Fitting a nanobody to the helices of a hemerythrin domain

The starting design was a 115-residue nanobody, modelled with its binding loops against a helical face of a hemerythrin domain-containing protein from a Rhodospirillaceae bacterium. Nothing here was measured experimentally: the structures and binding effects are all computational predictions.

Target sequence: MTRQPLIASLLHEEHVQTISALQRLEEFLMGQGGKRPPELKRPENREVVGGITAGIAAEVQRHFGFEETYLFPLLAEQGQMGMVGMLAGEHQVILPLASGLARRAEAAINAGAFTETDWAAFHGDGLDLCEREIFHIQKEEMGLLGAIAAFVDNESDERLSALYSQMVAATAE

Starting nanobody: QVQLQESGGGLVQAGGSLRLSCAVSGISVSINALYWYRQAPGKQRELVAIIFRRGETEYADSAKGRFTISRDNTKNTVYLQMDNLKPEDTAVYYCNARLRITFYWGQGTQVTVSS

Predicted structure:
């Protein structure tokens, strides 16, 4: 009986959560449009602009940090340099986009509103983030999780899973 | 219903050019990102080019400088102009788009570059 490595299951579970958050952000941005800022006095708008956006940025930073620090080097040693290089290259575009979005959200929340200019930038960058990260996750689902199953042995799986769980627990508060 | 239909592939000599087309229905190419991928036999499907919602473009290193992605909003069509083709460009080329979490692929068009 063959079982999927635990680390692949843990990454898949985070992918599902991140996609759900990206869907909520994307639906909000599409519904609001890029010209008129949302009213941040409304709790539902603050939740998406602040809470969901900050959560996406934190999840992306943790997820990419884990992959680049622990997982990608192991897979590169097993000859998977092309896939690892492509995924890491996408991280370099996605990370600043996500962190920049979170900073704009925080500034607007603290100020009580977006300006029209800041909203247009948030709206455009937010849709761009959703597109890039959703597609990036699908590439990981199609290729990376299979590479984990093929090249990560049981001892490494246990070590990686423990490290990942520690990182998730550390960012929960 | 989203549908993607590629055309324009064929046999071409090294150094030649081809223009691939992707006819799109069910979404607008003017406000959605569109992708070209390729897959050689026995290899993983790889990204070739992207055109984003706002019109910015990105290319794989292997395509940069030789390939150009573009779109025609009135025909709802995306193109891949491929110049200075090399035998290693031989592959099935796929058009790809996303609506929410669903990915849509065309059936592909074969490009064969002879030496």
């Amino acid at each position: 009986m063959t079982r999927q490595p635990l680390i692949a299951s843990l990454l898949h579970e985070e992918h599902v959560q991140t996609i759900s958050a990206l869907q909520r952000l994307e639906e909000f941005l599409m519904g609001q449009g890029g010209k008129r800022p949302p009213e941040l006095k409304r709790p539902e708008n603050r939740e998406v602009v602040g809470g969901i956006t900050a959560g996406i940025a934190a999840e992306v930073q943790r997820h990419f940090g884990f992959e680049e620090t622990y997982l990608f080097p192991l897979l590169a040693e097993q000859g998977q340099m092309g896939m690892v290089g492509m995924l890491a290259g996408e991280h370099q575009v996605i990370l600043p986009l996500a962190s920049g979005l979170a900073r704009r959200a925080e500034a607007a929340i603290n100020a009580g509103a977006f300006t029209e200019t800041d909203w247009a930038a948030f709206h455009g960058d937010g849709l761009d983030l959703c597109e890039r990260e959703i597609f990036h996750i699908q590439k990981e689902e199609m290729g990376l999780l299979g590479a984990i199953a093929a090249f990560v042995d049981n001892e490494s799986d246990e070590r990686l899973s423990a490290l990942y769980s520690q990182m998730v627990a550390a960012t929960a508060e | 219903q989203v549908q993607l239909q590629e055309s324009g592939g064929g046999l071409v000599q090294a150094g030649g050019s081809l223009r691939l087309s992707c006819a799109v229905s069910g979404i607008s190419v003017s406000i959605n990102a569109l992708y070209w991928y390729r897959q050689a036999p026995g290899k993983q499907r790889e990204l070739v080019a992207i055109i984003f919602r706002r019109g910015e473009t990105e290319y794989a290193d292997s395509a940069k400088g030789r390939f150009t992605i573009s779109r025609d909003n009135t025909k709802n069509t995306v193109y891949l102009q491929m110049d200075n083709l090399k035998p290693e460009d031989t592959a099935v080329y796929y058009c790809n788009a996303r609506l929410r979490i669903t990915f849509y692929w065309g059936q592909g068009t074969q490009v064969t570059v002879s030496s």

Residues are numbered sequentially along each chain, without an antibody numbering scheme. The nanobody's R53 and R98 formed salt bridges with the target's E26 and E131, and its R100 paired with target E27. In CDR2, F52 and E58 met target R132, while in CDR3, I101 lay against target I19 and Q23, and F103 against I134, F135 and Q138. Each candidate was built from the best design so far, the template, and compared with it.

The first candidate carried I101V and F103Y, and predicted binding was essentially unchanged. In CDR3, the shorter valine kept target Q23 but lost I19, while the tyrosine hydrogen-bonded to target Q138 and gave up packing on I134 and F135. Gains and losses may have cancelled, and the starting design remained the template.

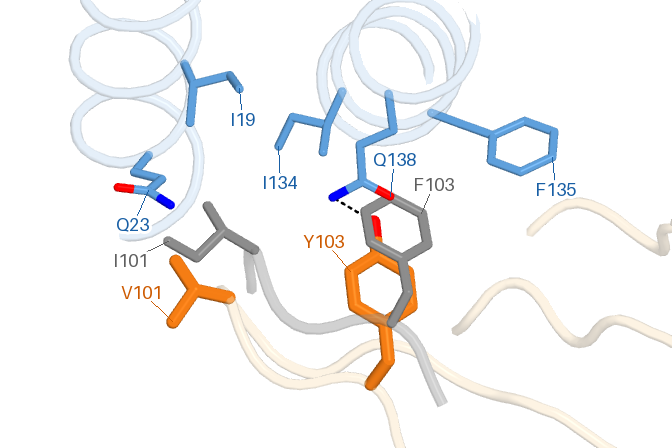
F103Y and I101V beside target I19, Q23, I134, F135 and Q138, with old side chains gray, new ones orange and target residues blue. Throughout, dashed lines are the polar contacts of just the one model drawn; only those that persist from model to model count as bonds in the text.

With E56D and I101V, predicted binding improved. E56 in CDR2 had no steady partner, but the shorter aspartate formed a salt bridge with target R132. This time V101 touched both I19 and Q23. Elsewhere, the nanobody's R54 gained a hydrogen bond to the backbone of target G124, and Y35 lost its bond to target E131. The new charge pair plausibly helped, though it was not tested alone. This became the template.

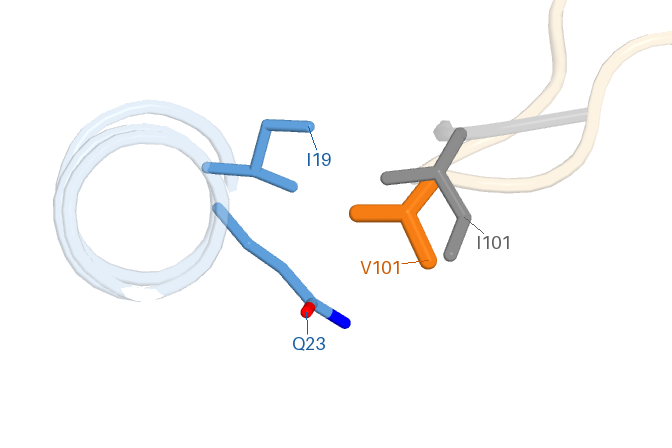
I101V beside target I19 and Q23.

D56G with R100G sharply reduced predicted binding. D56 had paired with target R132 and R100 with target E27. Glycine can make neither salt bridge and also loosens a loop, which may explain why the nanobody could no longer be placed reliably. The template stayed.

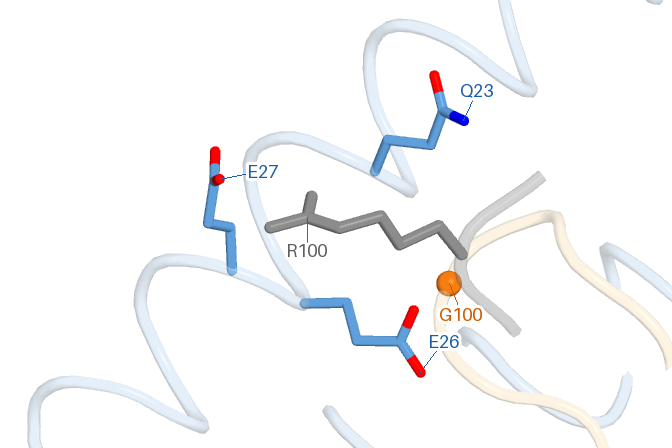
R100G near target Q23, E26 and E27.

Next came F52V and N96Y, which were computed to be strongly unfavorable and were dropped. F52 had rested on target R132, and N96 in CDR3 had only grazed F135 and Q138. Valine may have been too short for the first site, or tyrosine too bulky for the second, but no dependable model of the complex emerged to show which.

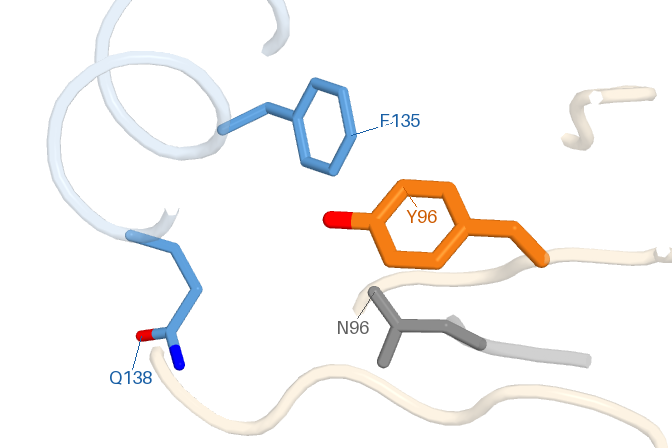
N96Y beside target F135 and Q138.

Computed binding went up with L34M, F52Q and T57I, and all three entered the template. Glutamine packed on target R132 as phenylalanine had, so that contact did not need an aromatic ring. Positions 34 and 57 had no steady target contact before or after, and R54 lost its hydrogen bond to target G124. These contacts do not explain the gain.

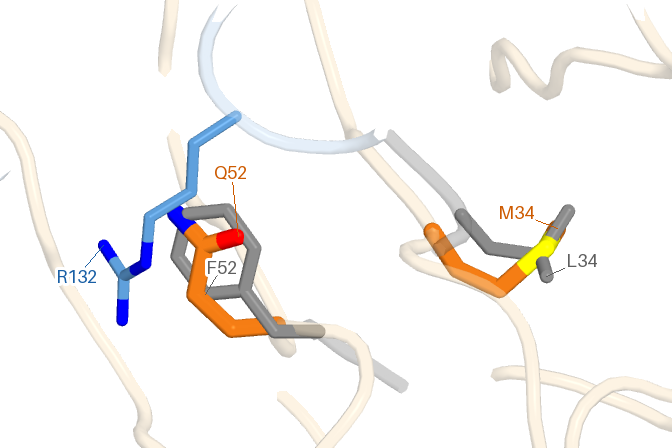
F52Q and L34M, shown with target R132.

For Q52E and R100Y, predicted binding was far weaker. Glutamate might seem a natural neighbor for target R132, but it added negative charge near the nanobody's own D56 and E58. Tyrosine, meanwhile, could not reproduce R100's salt bridge to target E27. The binding position became uncertain, and the template was kept.

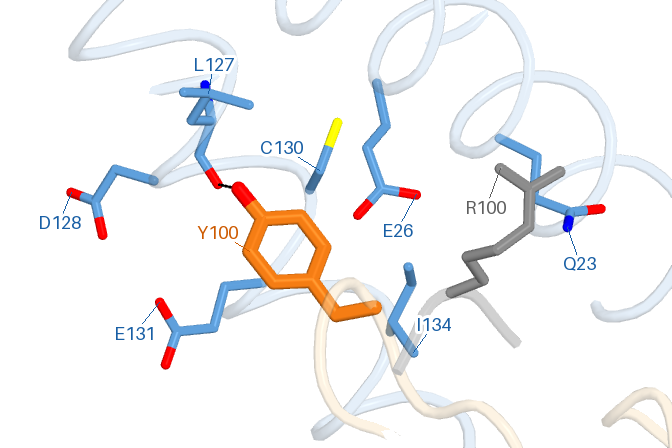
R100Y with nearby target residues including Q23, E26 and E131.

The substitutions I50E and L99K were computed to be favorable. I50 in CDR2 had only brushed target K139, whereas glutamate formed a salt bridge with it, despite lying near the like charge of target E90. Position 99 made no steady contact as either residue. The nanobody's N96 gained a hydrogen bond to target Q138, while its E58 lost both a salt bridge to R132 and its closeness to E90. Better charge matching may account for the result, and the pair was carried forward.

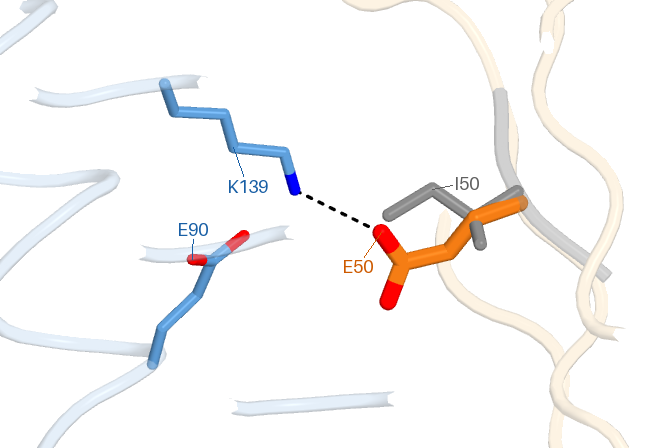
I50E with target E90 and K139.

Y35S together with F103L gave stronger predicted binding. Y35 in CDR1 had packed on target F135, which serine scarcely reached, and leucine at 103 kept F135 and Q138 but let go of I134. The nanobody's E50 now packed on F135, L47 met K139, and R53 gained a backbone hydrogen bond to E131, although R98 lost its salt bridge there. Smaller side chains perhaps let the surfaces settle together differently. This candidate took over as the template.

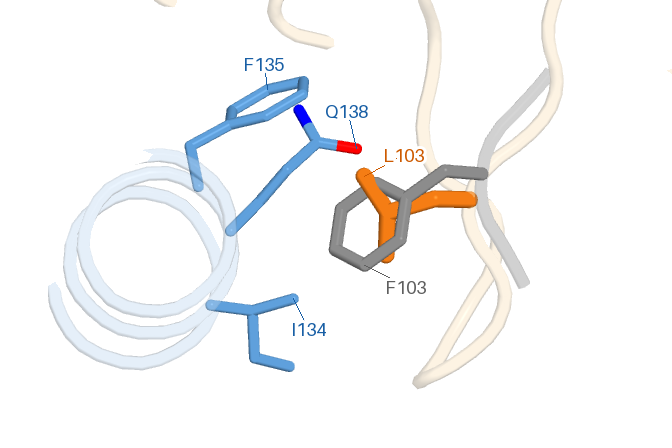
F103L beside target I134, F135 and Q138.

Computed binding fell steeply with I31L and R53E. I31 in CDR1 had made only glancing contact with target E131, while R53 had packed on L127 and E131. Reversing its charge on so acidic a patch could well be repulsive, though the complex was too uncertain to confirm that. Neither substitution was kept.

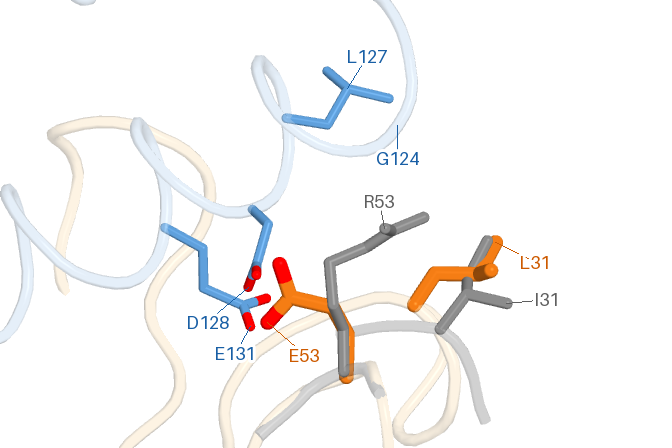
R53E and I31L laid onto the template's pose, near target G124, L127, D128 and E131.

The next candidate combined E50F and Q52N, and its predicted binding was greatly reduced. Phenylalanine removed the charge that had paired with target K139, and asparagine shortened the side chain resting on R132. Either could have contributed to the lack of a convincing fit, and the template stood.

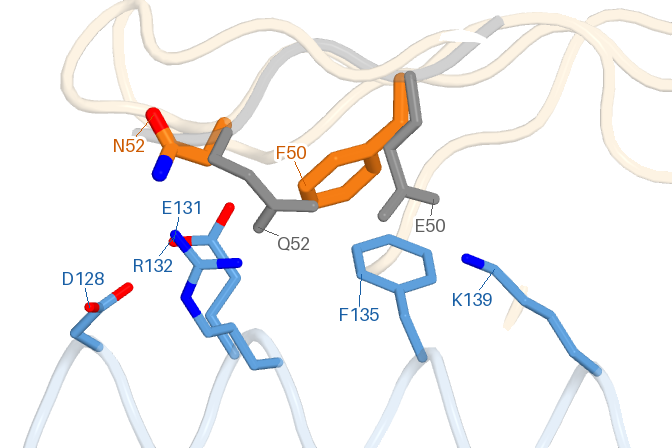
E50F and Q52N near target E131, R132, F135 and K139.

R53H and R98H proved strongly unfavorable in the computation and were set aside. R53 had lain on target L127 and E131, while R98 had paired with E26 and stretched across E131, I134 and F135. Histidine is shorter and mostly uncharged at neutral pH, so it probably replaced neither the reach nor the charge. No reliable binding position was found.

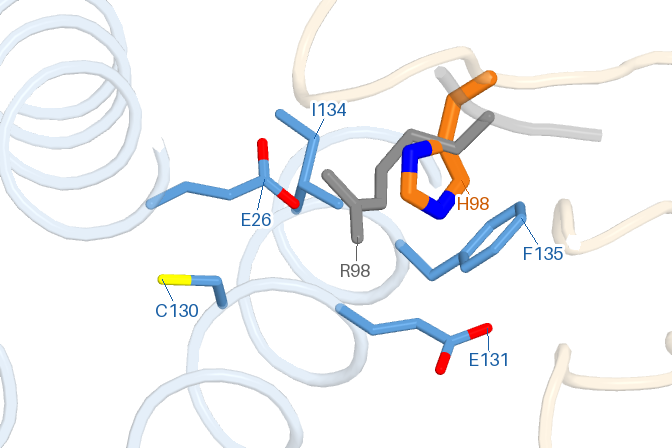
R98H beside target E26, E131, I134 and F135.

With N32A and R53K, computed binding went down heavily, leaving the template in place. N32 in CDR1 had hardly touched target E131. Lysine preserved the positive charge at 53 but lacked arginine's flat guanidinium group, which may matter for packing on L127 and E131. The resulting model was too uncertain to read contacts from.

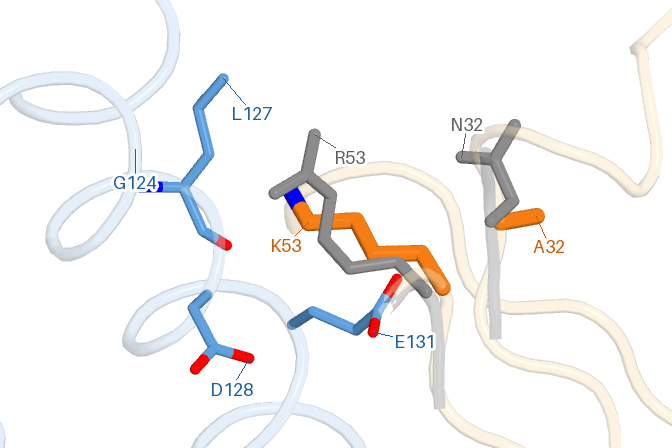
R53K and N32A laid onto the template's pose, near target G124, L127, D128 and E131.

Pairing R53K with E58R also left predicted binding much weaker. The template's E58 again lay against target E90, so arginine might have relieved a repulsion, but it also brought positive charge toward the neighborhood of target R132. With arginine gone from 53 as well, the nanobody found no clear seat, and the pair was discarded.

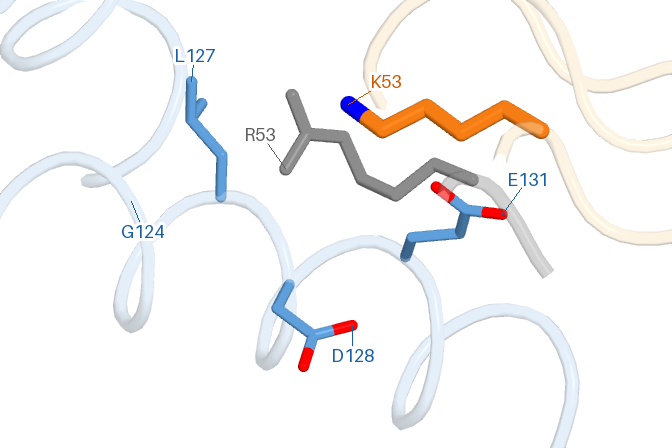
R53K near target G124, L127, D128 and E131.

N96G and R98Y reduced predicted binding by a wide margin. Glycine lost N96's hydrogen bond to target Q138. Tyrosine still packed on E131, I134 and F135, but offered E26 a hydrogen bond in place of a salt bridge. The nanobody's V101 shifted from target I19 toward E26 and I134, R53 stopped packing on E131, and W105 left M142. Similar packing at 98 apparently could not offset these losses, so the template was retained.

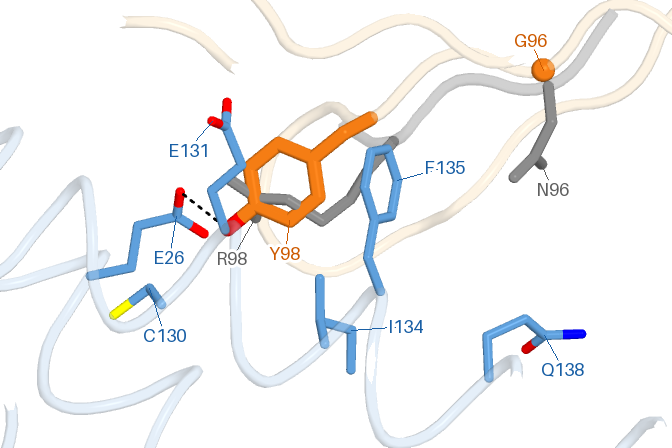
R98Y and N96G among target E26, E131, I134, F135 and Q138.

For R53K with R54Q, computed binding dropped a long way. In the template, R54 formed salt bridges with target D125 and D128 and again hydrogen-bonded to the G124 backbone. Neutral glutamine could not keep those charge pairs, and lysine may have disturbed the packing next door. The candidate could not be placed with confidence and was not adopted.

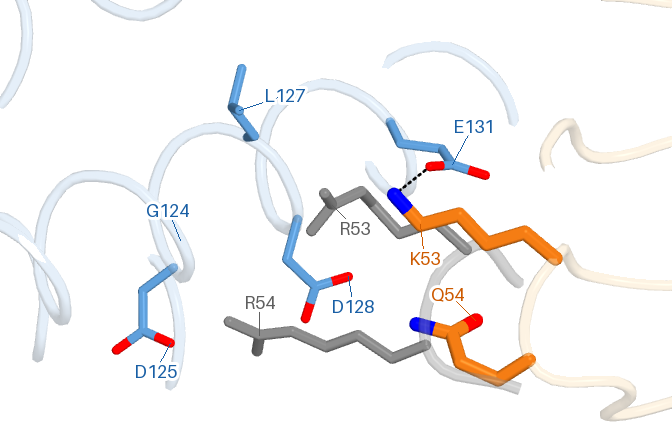
R53K and R54Q near target G124, D125, L127, D128 and E131.

N96S and R98F made predicted binding far weaker. Serine may have been too short for N96's hydrogen bond to target Q138, and phenylalanine could offer E26 neither a charge nor a hydrogen bond. No trustworthy complex resulted, and the template was unchanged.

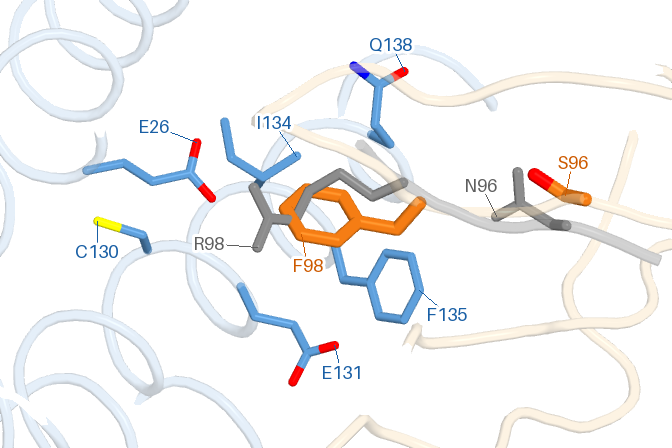
R98F and N96S among target E26, E131, I134, F135 and Q138.

The best design overall was the candidate that introduced Y35S and F103L, also carrying L34M, I50E, F52Q, E56D, T57I, L99K and I101V. Its interface was modelled with confidence, and its predicted binding was far stronger than that of the starting design.

Final nanobody: QVQLQESGGGLVQAGGSLRLSCAVSGISVSINAMSWYRQAPGKQRELVAEIQRRGDIEYADSAKGRFTISRDNTKNTVYLQMDNLKPEDTAVYYCNARKRVTLYWGQGTQVTVSS

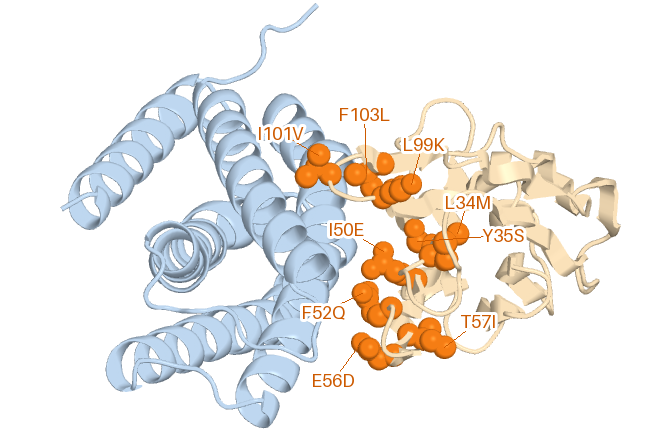
The whole final complex, with the target pale blue, the nanobody pale orange and side chains that differ from the start as orange spheres.

Against this target, the predictions favor long, positive side chains facing the acidic patches: R54 at target D125 and D128, R98 at E26, R100 at E27, and R53 lying across L127 and E131. They favor acids facing the basic residues, with E50 at target K139 and D56 at R132, alongside a neutral Q52. Modest hydrophobic side chains suffice in CDR3, with V101 on target I19 and Q23 and L103 on F135 and Q138, where N96 adds a hydrogen bond. A small serine fits at 35, and framework Y37, R45 and W105 cover target M142.

The predictions argue against replacing the arginines, even with lysine at 53, and against removing the acids at 50 and 56 or changing N96. Every candidate that did so had much weaker computed binding, although substitutions always came in combination, so the cost of each alone remains an inference.